The target is a bacterial YgiT-type zinc finger domain-containing protein.

Target sequence: MMTQCYFCKGKVMRQKVKVDFRWGTKLKVIESVPAGVCQQCGEKYFDSAVYKAMEKLASSRAKPAARLTVDVMKFKMGGAQ

Its site spans strands, loops and a helix, mixing aromatic and charged side chains. The binder is a 75-residue helical miniprotein.

Starting binder: SRDEDIYAHIKYKAGDLTNRVRRNPLSPARKADFERKLRILEEKYGALDPRAVAPRDLRDGLRAVRELGEAIAAQ

Modelled complex:
């Protein structure tokens, strides 16, 4: 079990996290993922078995717990004055 | 194993950085450049057998994701 961060050497503690997991061109949110989280810099570490489980979930056809719809807006300055 | 965990971290981090690039208000040229570099990382580490990964590959991967993360954050 990793207890020290590779990047900043801070203490790494186990906790459950929400992961925005990228799978191809789409993004899946996976909740309650067991992770090591550095208390100093926030870096997240996953055991390889956990990472493989996330890959399987992201590629699965199982019904999701919820669907999230997000509007993508392009910035425009106001109209002509 | 520890090496497999480090390998998984490099793959996770490449995906996380891709998310950050796509969410940040970067110029199209900067965004394309970061995405190209991240795609090269994903291809390299996606093709390696985690049980046969050389120690140098792990060090190079950790350095790459750290440096890319810092460069993206500096935008």
């Amino acid at each position: 079990m990793m207890t020290q961060c590779y990047f900043c050497k801070g203490k790494v503690m186990r906790q459950k996290v929400k992961v925005d997991f990228r799978w191809g061109t789409k993004l899946k949110v996976i909740e309650s993922v067991p992770a090591g989280v550095c208390q100093q810099c926030g870096e997240k570490y996953f055991d390889s078995a956990v990472y493989k489980a996330m890959e399987k979930l992201a590629s699965s056809r199982a019904k999701p717990a919820a669907r999230l719809t997000v509007d993508v807006m392009k910035f425009k300055m106001g109209g002509a004055q | 194993s520890r090496d497999e965990d480090i390998y998984a971290h490099i793959k996770y981090k490449a995906g996380d950085l891709t998310n950050r690039v796509r969410r940040n208000p970067l110029s199209p040229a900067r965004k394309a450049d970061f995405e190209r570099k991240l795609r090269i990382l994903e291809e390299k580490y996606g093709a390696l057998d985690p049980r046969a990964v050389a120690p140098r590959d792990l060090r190079d991967g950790l350095r790459a994701v750290r440096e890319l993360g810092e460069a993206i954050a500096a935008q």

All structures and effects on binding here are computed predictions, not measurements. Each mutant is built on the current lead and compared with it. Residues are the binder's unless assigned to the target.

## Mutant 1

The mutations are p.Lys11Arg + p.Tyr12Trp + p.Leu62Ala. Lys11 meets target Tyr51 and Glu55, Tyr12 lies against target Phe46 and Tyr51, and Leu62 grazes target Phe7. Is this predicted to improve on the starting design?

Yes, greatly, and it becomes the current lead. Arg11 keeps the old contacts, Trp12 adds target Phe21 and Lys44, and Ala62 nestles against target Tyr6 and Phe7. The larger ring plausibly fills an aromatic hollow better, though the mutations share the credit.

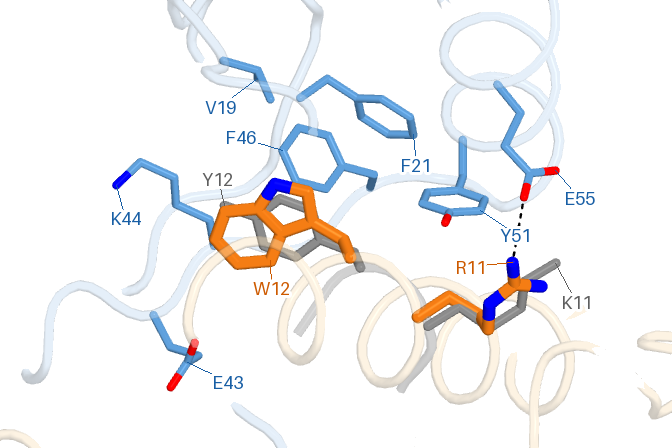
Binder p.Tyr12Trp + p.Lys11Arg, old side chains gray and new orange, with target Phe21, Phe46, Tyr51 and Glu55 in blue. Dashes in these pictures mark polar contacts in a single prediction; the text follows the consensus of the predictions, so the two can differ.

## Mutant 2

In p.Ala8Leu + p.Trp12Ile + p.Asn19Asp, the outgoing Ala8 touches target Ser48 and Tyr51, Trp12 the aromatic hollow, and Asn19 target Asp20, Arg22 and Leu27. Is predicted affinity enhanced?

No, sharply diminished, with no reliable placement. Losing the broad ring is one possible cause.

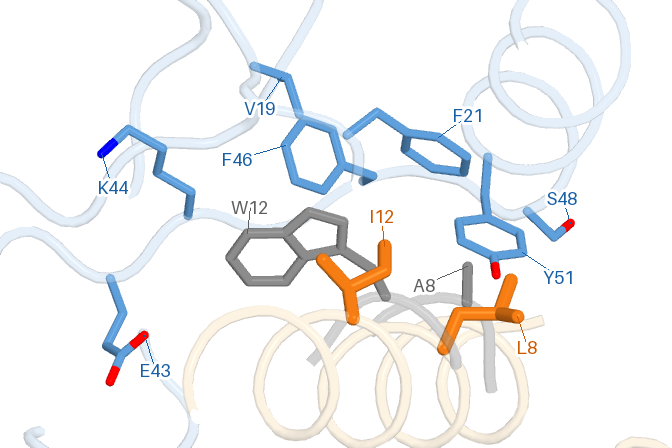
Binder p.Trp12Ile + p.Ala8Leu near target Phe21, Phe46, Ser48 and Tyr51.

## Mutant 3

Here the mutations are p.Glu4Ile + p.Ile6Val + p.Val21Ala + p.Glu67Gln. Glu4 brushes target Ser48, Ile6 rests on target Tyr6, and the others lack steady contacts. Should binding strengthen or weaken?

It is predicted to strengthen, and all four carry forward. The binder shifts: Ile4 settles on target Ser48, Val6 eases off target Tyr6, and Trp12 trades target Lys44 for Val19. Better seating of the first helix may explain the gain.

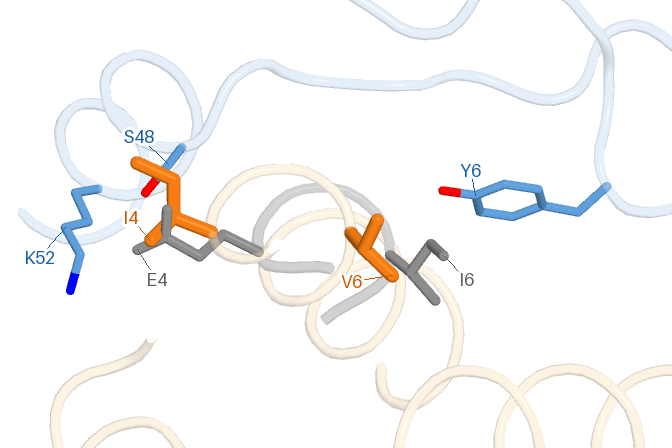
Binder p.Ile6Val + p.Glu4Ile near target Tyr6, Ser48 and Lys52.

## Mutant 4

With p.Val6Ile + p.Ala8Asn + p.Lys13His + p.Lys37Leu, Val6 starts out skimming target Tyr6 and Ala8 against target Ser48 and Tyr51. Both lysines touch target Phe7, and Lys13 pairs with target Glu43. How does predicted binding change?

It erodes badly, leaving the pose uncertain. Crowding at position 8 or lost positive charge could contribute.

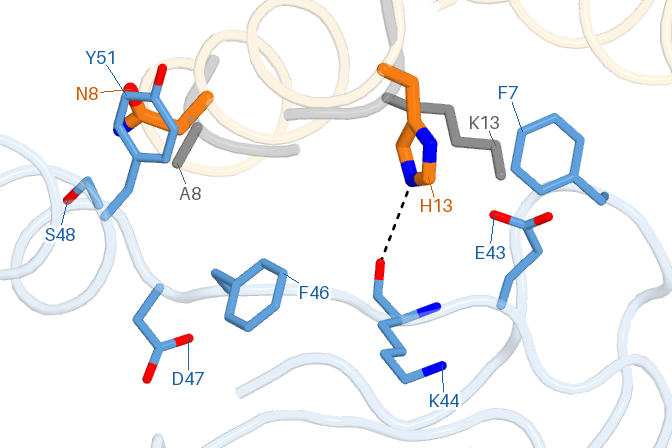
Binder p.Ala8Asn + p.Lys13His near target Phe7, Glu43, Ser48 and Tyr51.

## Mutant 5

The mutant p.Asp5Ser + p.Ala8Leu + p.Asn19Arg replaces residues beside target Asp47 and Ser48, Ser48 and Tyr51, and Arg22, respectively. Does it represent a predicted improvement?

No, a regression. Ser5 keeps a hydrogen bond to the target Ser48 backbone and Leu8 keeps alanine's partners, but Arg19 faces a like charge. Arg11 and Trp12 lose contact with target Tyr51 and Phe46 respectively, perhaps wedged away by leucine.

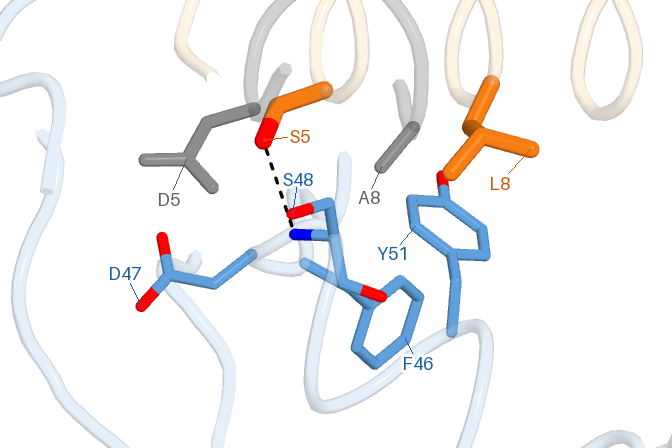
Binder p.Asp5Ser + p.Ala8Leu near target Asp47, Ser48 and Tyr51.

## Mutant 6

Alone, p.Lys13Asn removes a side chain that touches target Phe7 and forms a salt bridge with target Glu43. Is it predicted to improve on the current lead?

Yes, and it carries forward. Asn13 retains target Phe7 and hydrogen-bonds to the target Lys44 backbone. His9 leaves target Phe7 and Glu43, gaining Met2, Phe46 and a hydrogen bond to Tyr6. A short amide apparently suits this spot better than a flexible charge.

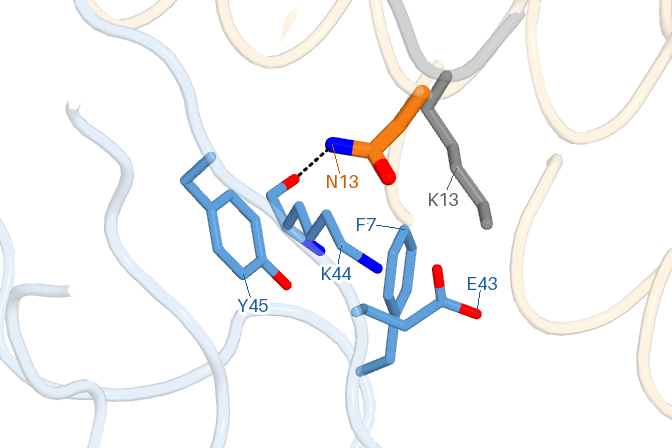
Binder p.Lys13Asn near target Phe7, Glu43, Lys44 and Tyr45.

## Mutant 7

The reversion p.Arg11Lys replaces an arginine that now simply leans on target Tyr51. Is predicted affinity enhanced?

No, comparable, so Arg11 stays. Lysine keeps that contact and adds a salt bridge to target Glu55, which may be too exposed to water to matter.

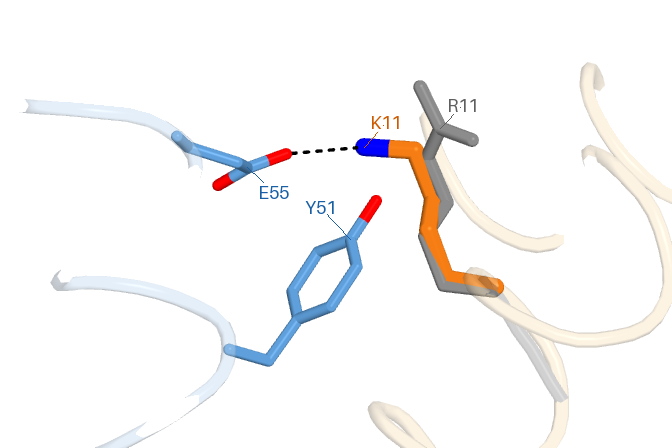
Binder p.Arg11Lys near target Tyr51 and Glu55.

## Mutant 8

The mutation p.Arg23Leu removes a positive charge close to target Arg22. Should binding strengthen or weaken?

It is predicted to weaken severely, with no dependable pose. The contacts do not explain this, since relieving repulsion would ordinarily help.

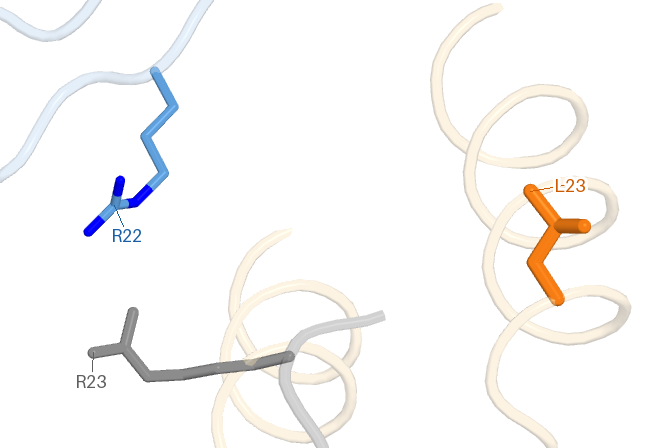
Binder p.Arg23Leu, overlaid on the earlier pose, near target Arg22.

## Mutant 9

In p.Trp12Tyr + p.Arg20Phe + p.Phe34Ala, Trp12 initially spans target Val19, Phe21, Phe46 and Tyr51, Arg20 pairs with target Glu43, and Phe34 has no steady target partner. How does predicted binding change?

It erodes sharply. Tyr12 retains only target Phe46 and Tyr51, while Phe20 and Ala34 make no lasting contact. Reduced packing and the lost salt bridge probably both cost something.

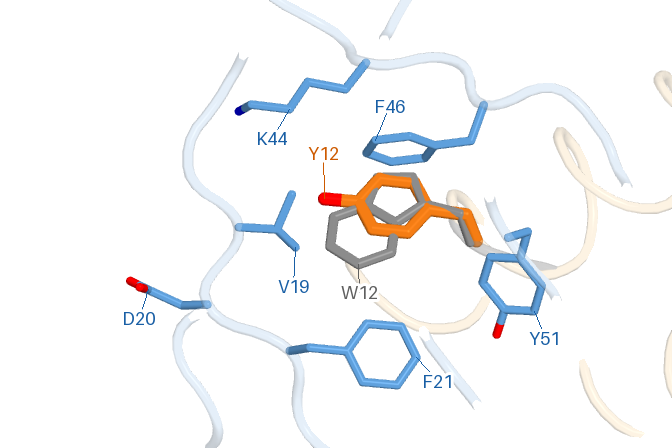
Binder p.Trp12Tyr near target Val19, Phe21, Phe46 and Tyr51.

## Mutant 10

By itself, p.Trp12Tyr shrinks the ring lying in the target's aromatic hollow. Does it represent a predicted improvement?

No, a large regression, without a trustworthy pose. This isolates tryptophan's importance to the current lead, likely through its wider nonpolar surface.

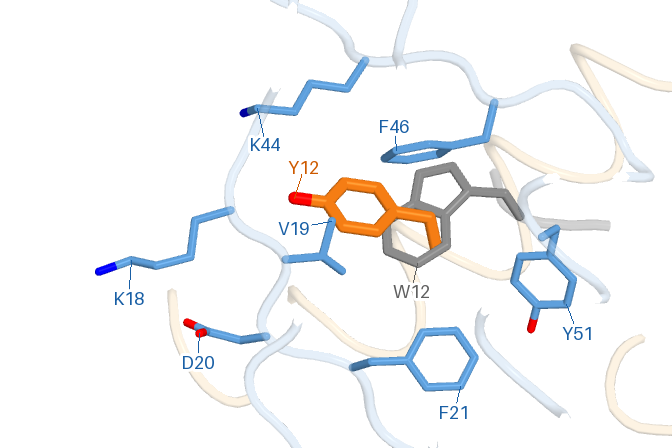
Binder p.Trp12Tyr near target Val19, Phe21, Phe46 and Tyr51.

## Mutant 11

The mutations are p.His9Val + p.Trp12Leu + p.Asn19Glu + p.Leu41Ile. His9 hydrogen-bonds to target Tyr6 and Asp47, Trp12 fills the hollow, Asn19 touches target Arg22, and Leu41 touches target Phe7. Is this predicted to improve on the current lead?

No, it is a long step backward, with no convincing placement. Aliphatic side chains presumably replace neither histidine's hydrogen bonds nor tryptophan's breadth.

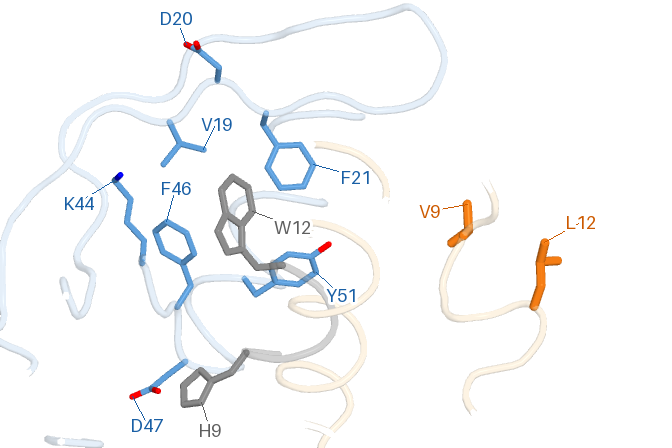
Binder p.Trp12Leu + p.His9Val, overlaid on the earlier pose, near target Phe21, Phe46, Asp47 and Tyr51.

## Mutant 12

Before p.Ala8Val + p.Asn13Gln + p.Arg20Gln + p.Asp57Asn, Ala8 meets target Ser48 and Tyr51, and Asn13 target Phe7 and Lys44. Arg20 and Asp57 pair with target Glu43 and Lys52, respectively. Is predicted affinity enhanced?

No, greatly diminished. Val8 adds target Phe46, and Gln13 adds target Tyr45 while keeping its backbone bond. But both salt bridges vanish, as does the bond from His9 to target Asp47, which may outweigh the extra packing.

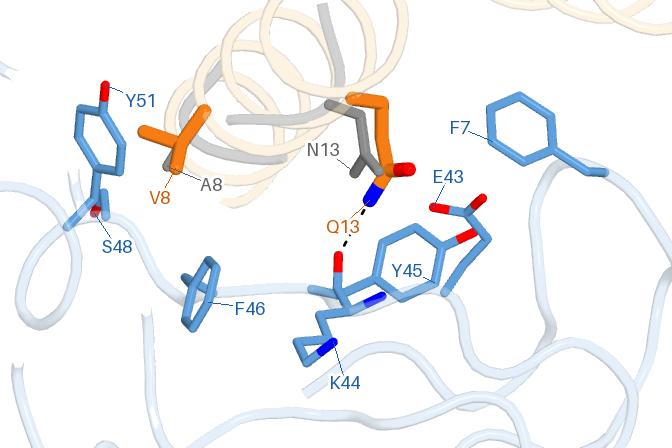
Binder p.Asn13Gln + p.Ala8Val near target Phe7, Lys44, Tyr45 and Phe46.

## Mutant 13

With p.Ile4Gln + p.Ala8His + p.Arg11Met + p.Asp57Gln, the first three positions start against target Ser48, Tyr51 or both, and Asp57 pairs with target Lys52. Should binding strengthen or weaken?

It is predicted to weaken. His8 hydrogen-bonds to target Ser48 and reaches Lys52, and Met11 keeps target Tyr51. However, Gln4 makes only glancing contact and Gln57 loses the salt bridge, possibly offsetting those gains.

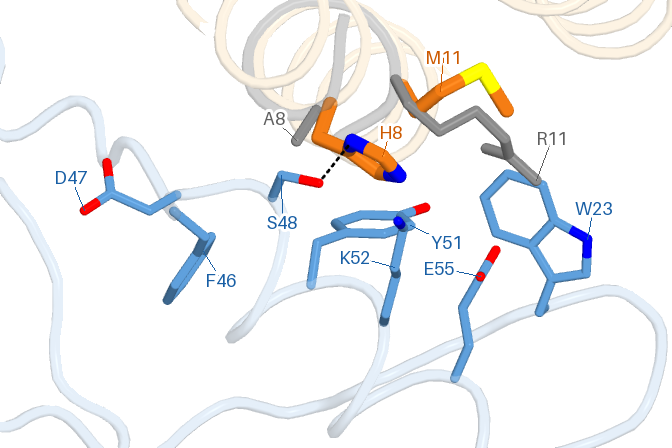
Binder p.Ala8His + p.Arg11Met near target Ser48, Tyr51 and Lys52.

## Mutant 14

The reversions p.Ile4Glu + p.Val6Ile + p.Trp12Tyr affect residues on target Ser48, at the edge of target Tyr6, and in the hollow, respectively. How does predicted binding change?

It erodes heavily. The binder shifts, Glu4 and Ile6 only skim their partners, Tyr12 misses target Phe21, and His9 leaves target Met2 and Tyr6. Losing tryptophan could alone account for the drop.

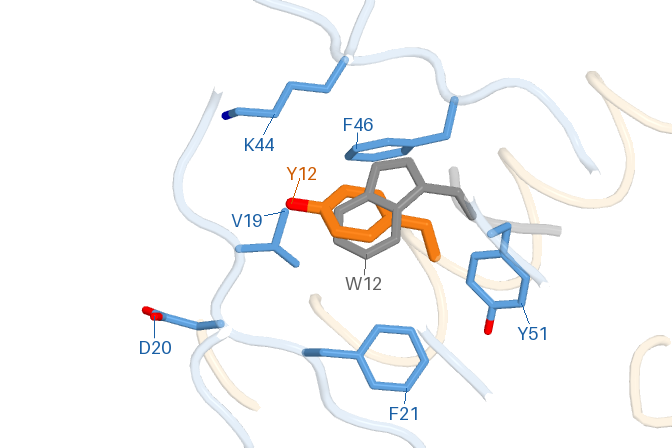
Binder p.Trp12Tyr near target Val19, Phe21, Phe46 and Tyr51.

## Mutant 15

In p.Lys37Ala + p.Ile40Leu + p.Leu41Ala + p.Asp57Lys, the first three residues, on the second helix, surround target Phe7. Ile40 also touches target Tyr6, while Lys37 and Asp57 pair with target Glu43 and Lys52. Does this represent a predicted improvement?

No, a major regression, with the pose unresolved. The alanines probably uncover target Phe7, and Lys57 may repel target Lys52.

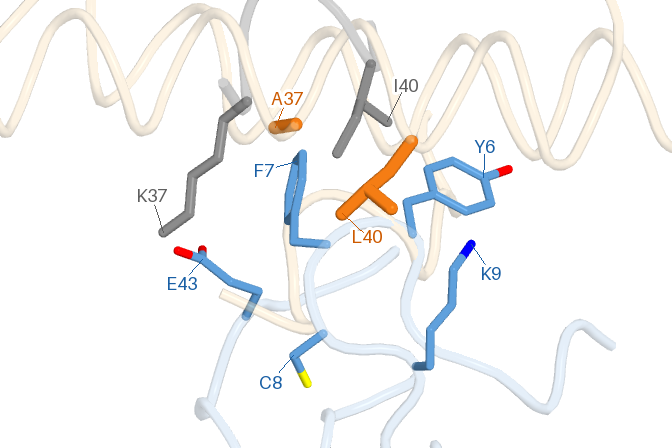
Binder p.Lys37Ala + p.Ile40Leu, overlaid on the earlier pose, near target Tyr6, Phe7 and Glu43.

## Mutant 16

The single mutation p.Leu41Lys replaces a nonpolar contact with target Phe7. Is it predicted to improve on the current lead?

No, it falls far behind and cannot be placed reliably. Burying a charge here likely disrupts the contact or the binder's own packing.

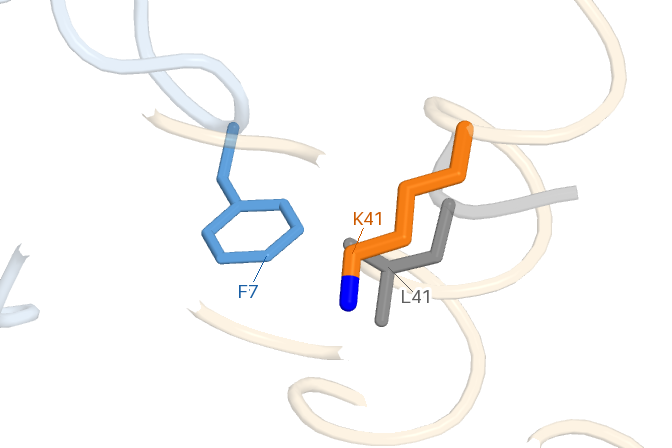
Binder p.Leu41Lys, overlaid on the earlier pose, near target Phe7.

## Mutant 17

The mutations are p.Ile4Glu + p.Tyr7Leu + p.Trp12Tyr + p.Asn13Ala. Ile4 touches target Ser48, Tyr7 has no steady partner, Trp12 occupies the hollow, and Asn13 bonds to the target Lys44 backbone. Is predicted affinity enhanced?

No, much diminished, with no credible pose. The smaller ring at position 12 may suffice, and alanine also lacks asparagine's hydrogen-bonding side chain.

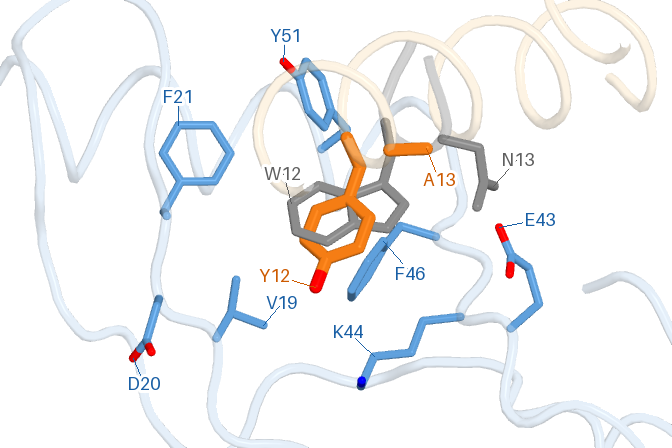
Binder p.Trp12Tyr + p.Asn13Ala near target Phe21, Lys44, Phe46 and Tyr51.

## Mutant 18

Before p.Ser1Thr + p.Asp5His + p.Arg36Ala + p.Lys37Met, Ser1 grazes target Met1 and Met2, and Asp5 meets target Asp47 and Ser48. Arg36 bonds to the target Phe7 backbone, and Lys37 meets target Phe7 and Glu43. Should binding strengthen or weaken?

It is predicted to weaken greatly, leaving the placement unclear. Removing polar anchors around target Phe7 is a plausible cause.

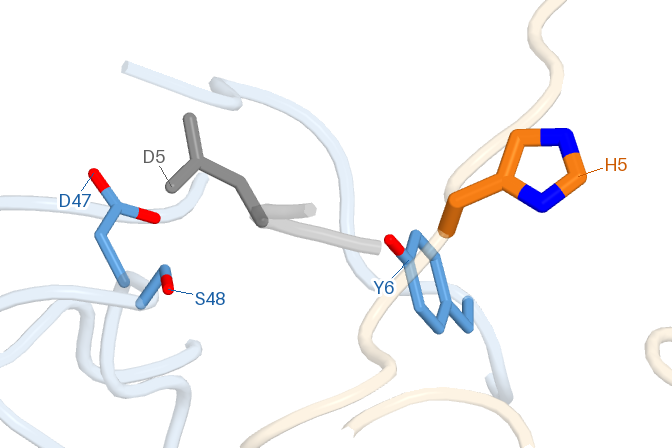
Binder p.Asp5His, overlaid on the earlier pose, near target Tyr6, Asp47 and Ser48.

## What does this target want?

The best design is mutant 6, which includes the mutations of mutants 1 and 3. It has a confidently modelled interface and is predicted to bind far better than the start.

Final binder: SRDIDVYAHIRWNAGDLTNRARRNPLSPARKADFERKLRILEEKYGALDPRAVAPRDLRDGARAVRQLGEAIAAQ

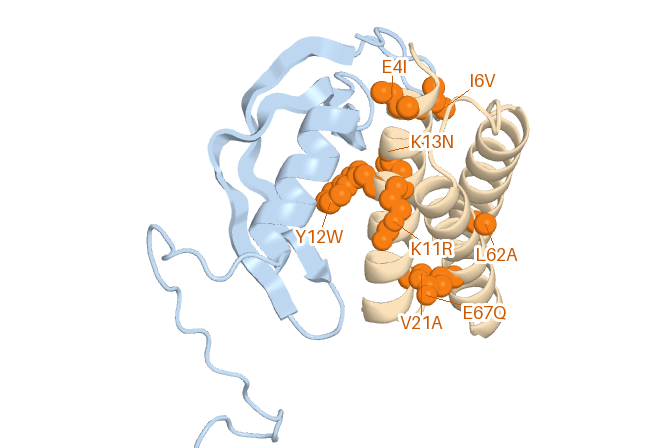
The final complex, target pale blue and binder pale orange, with side chains changed from the start as orange spheres.

Single mutations give the clearest guidance. The predictions favor tryptophan at binder position 12 against target Val19, Phe21, Phe46 and Tyr51, asparagine at 13 for the target Lys44 backbone, and nonpolar leucine at 41 against target Phe7. They also favor keeping Arg23, for unclear reasons. Position 11 accepts arginine or lysine.

Less certainly, because these change only in combination, they favor nonpolar Ile4, small Ala8, hydrogen-bonding His9, and Arg36, Lys37 and Ile40 around target Phe7. The same goes for salt bridges from Arg20 and Lys37 to target Glu43, and from Asp57 to target Lys52.

The predictions argue against shrinking Trp12, placing lysine at 41 or leucine at 23, and, more tentatively, enlarging Ala8.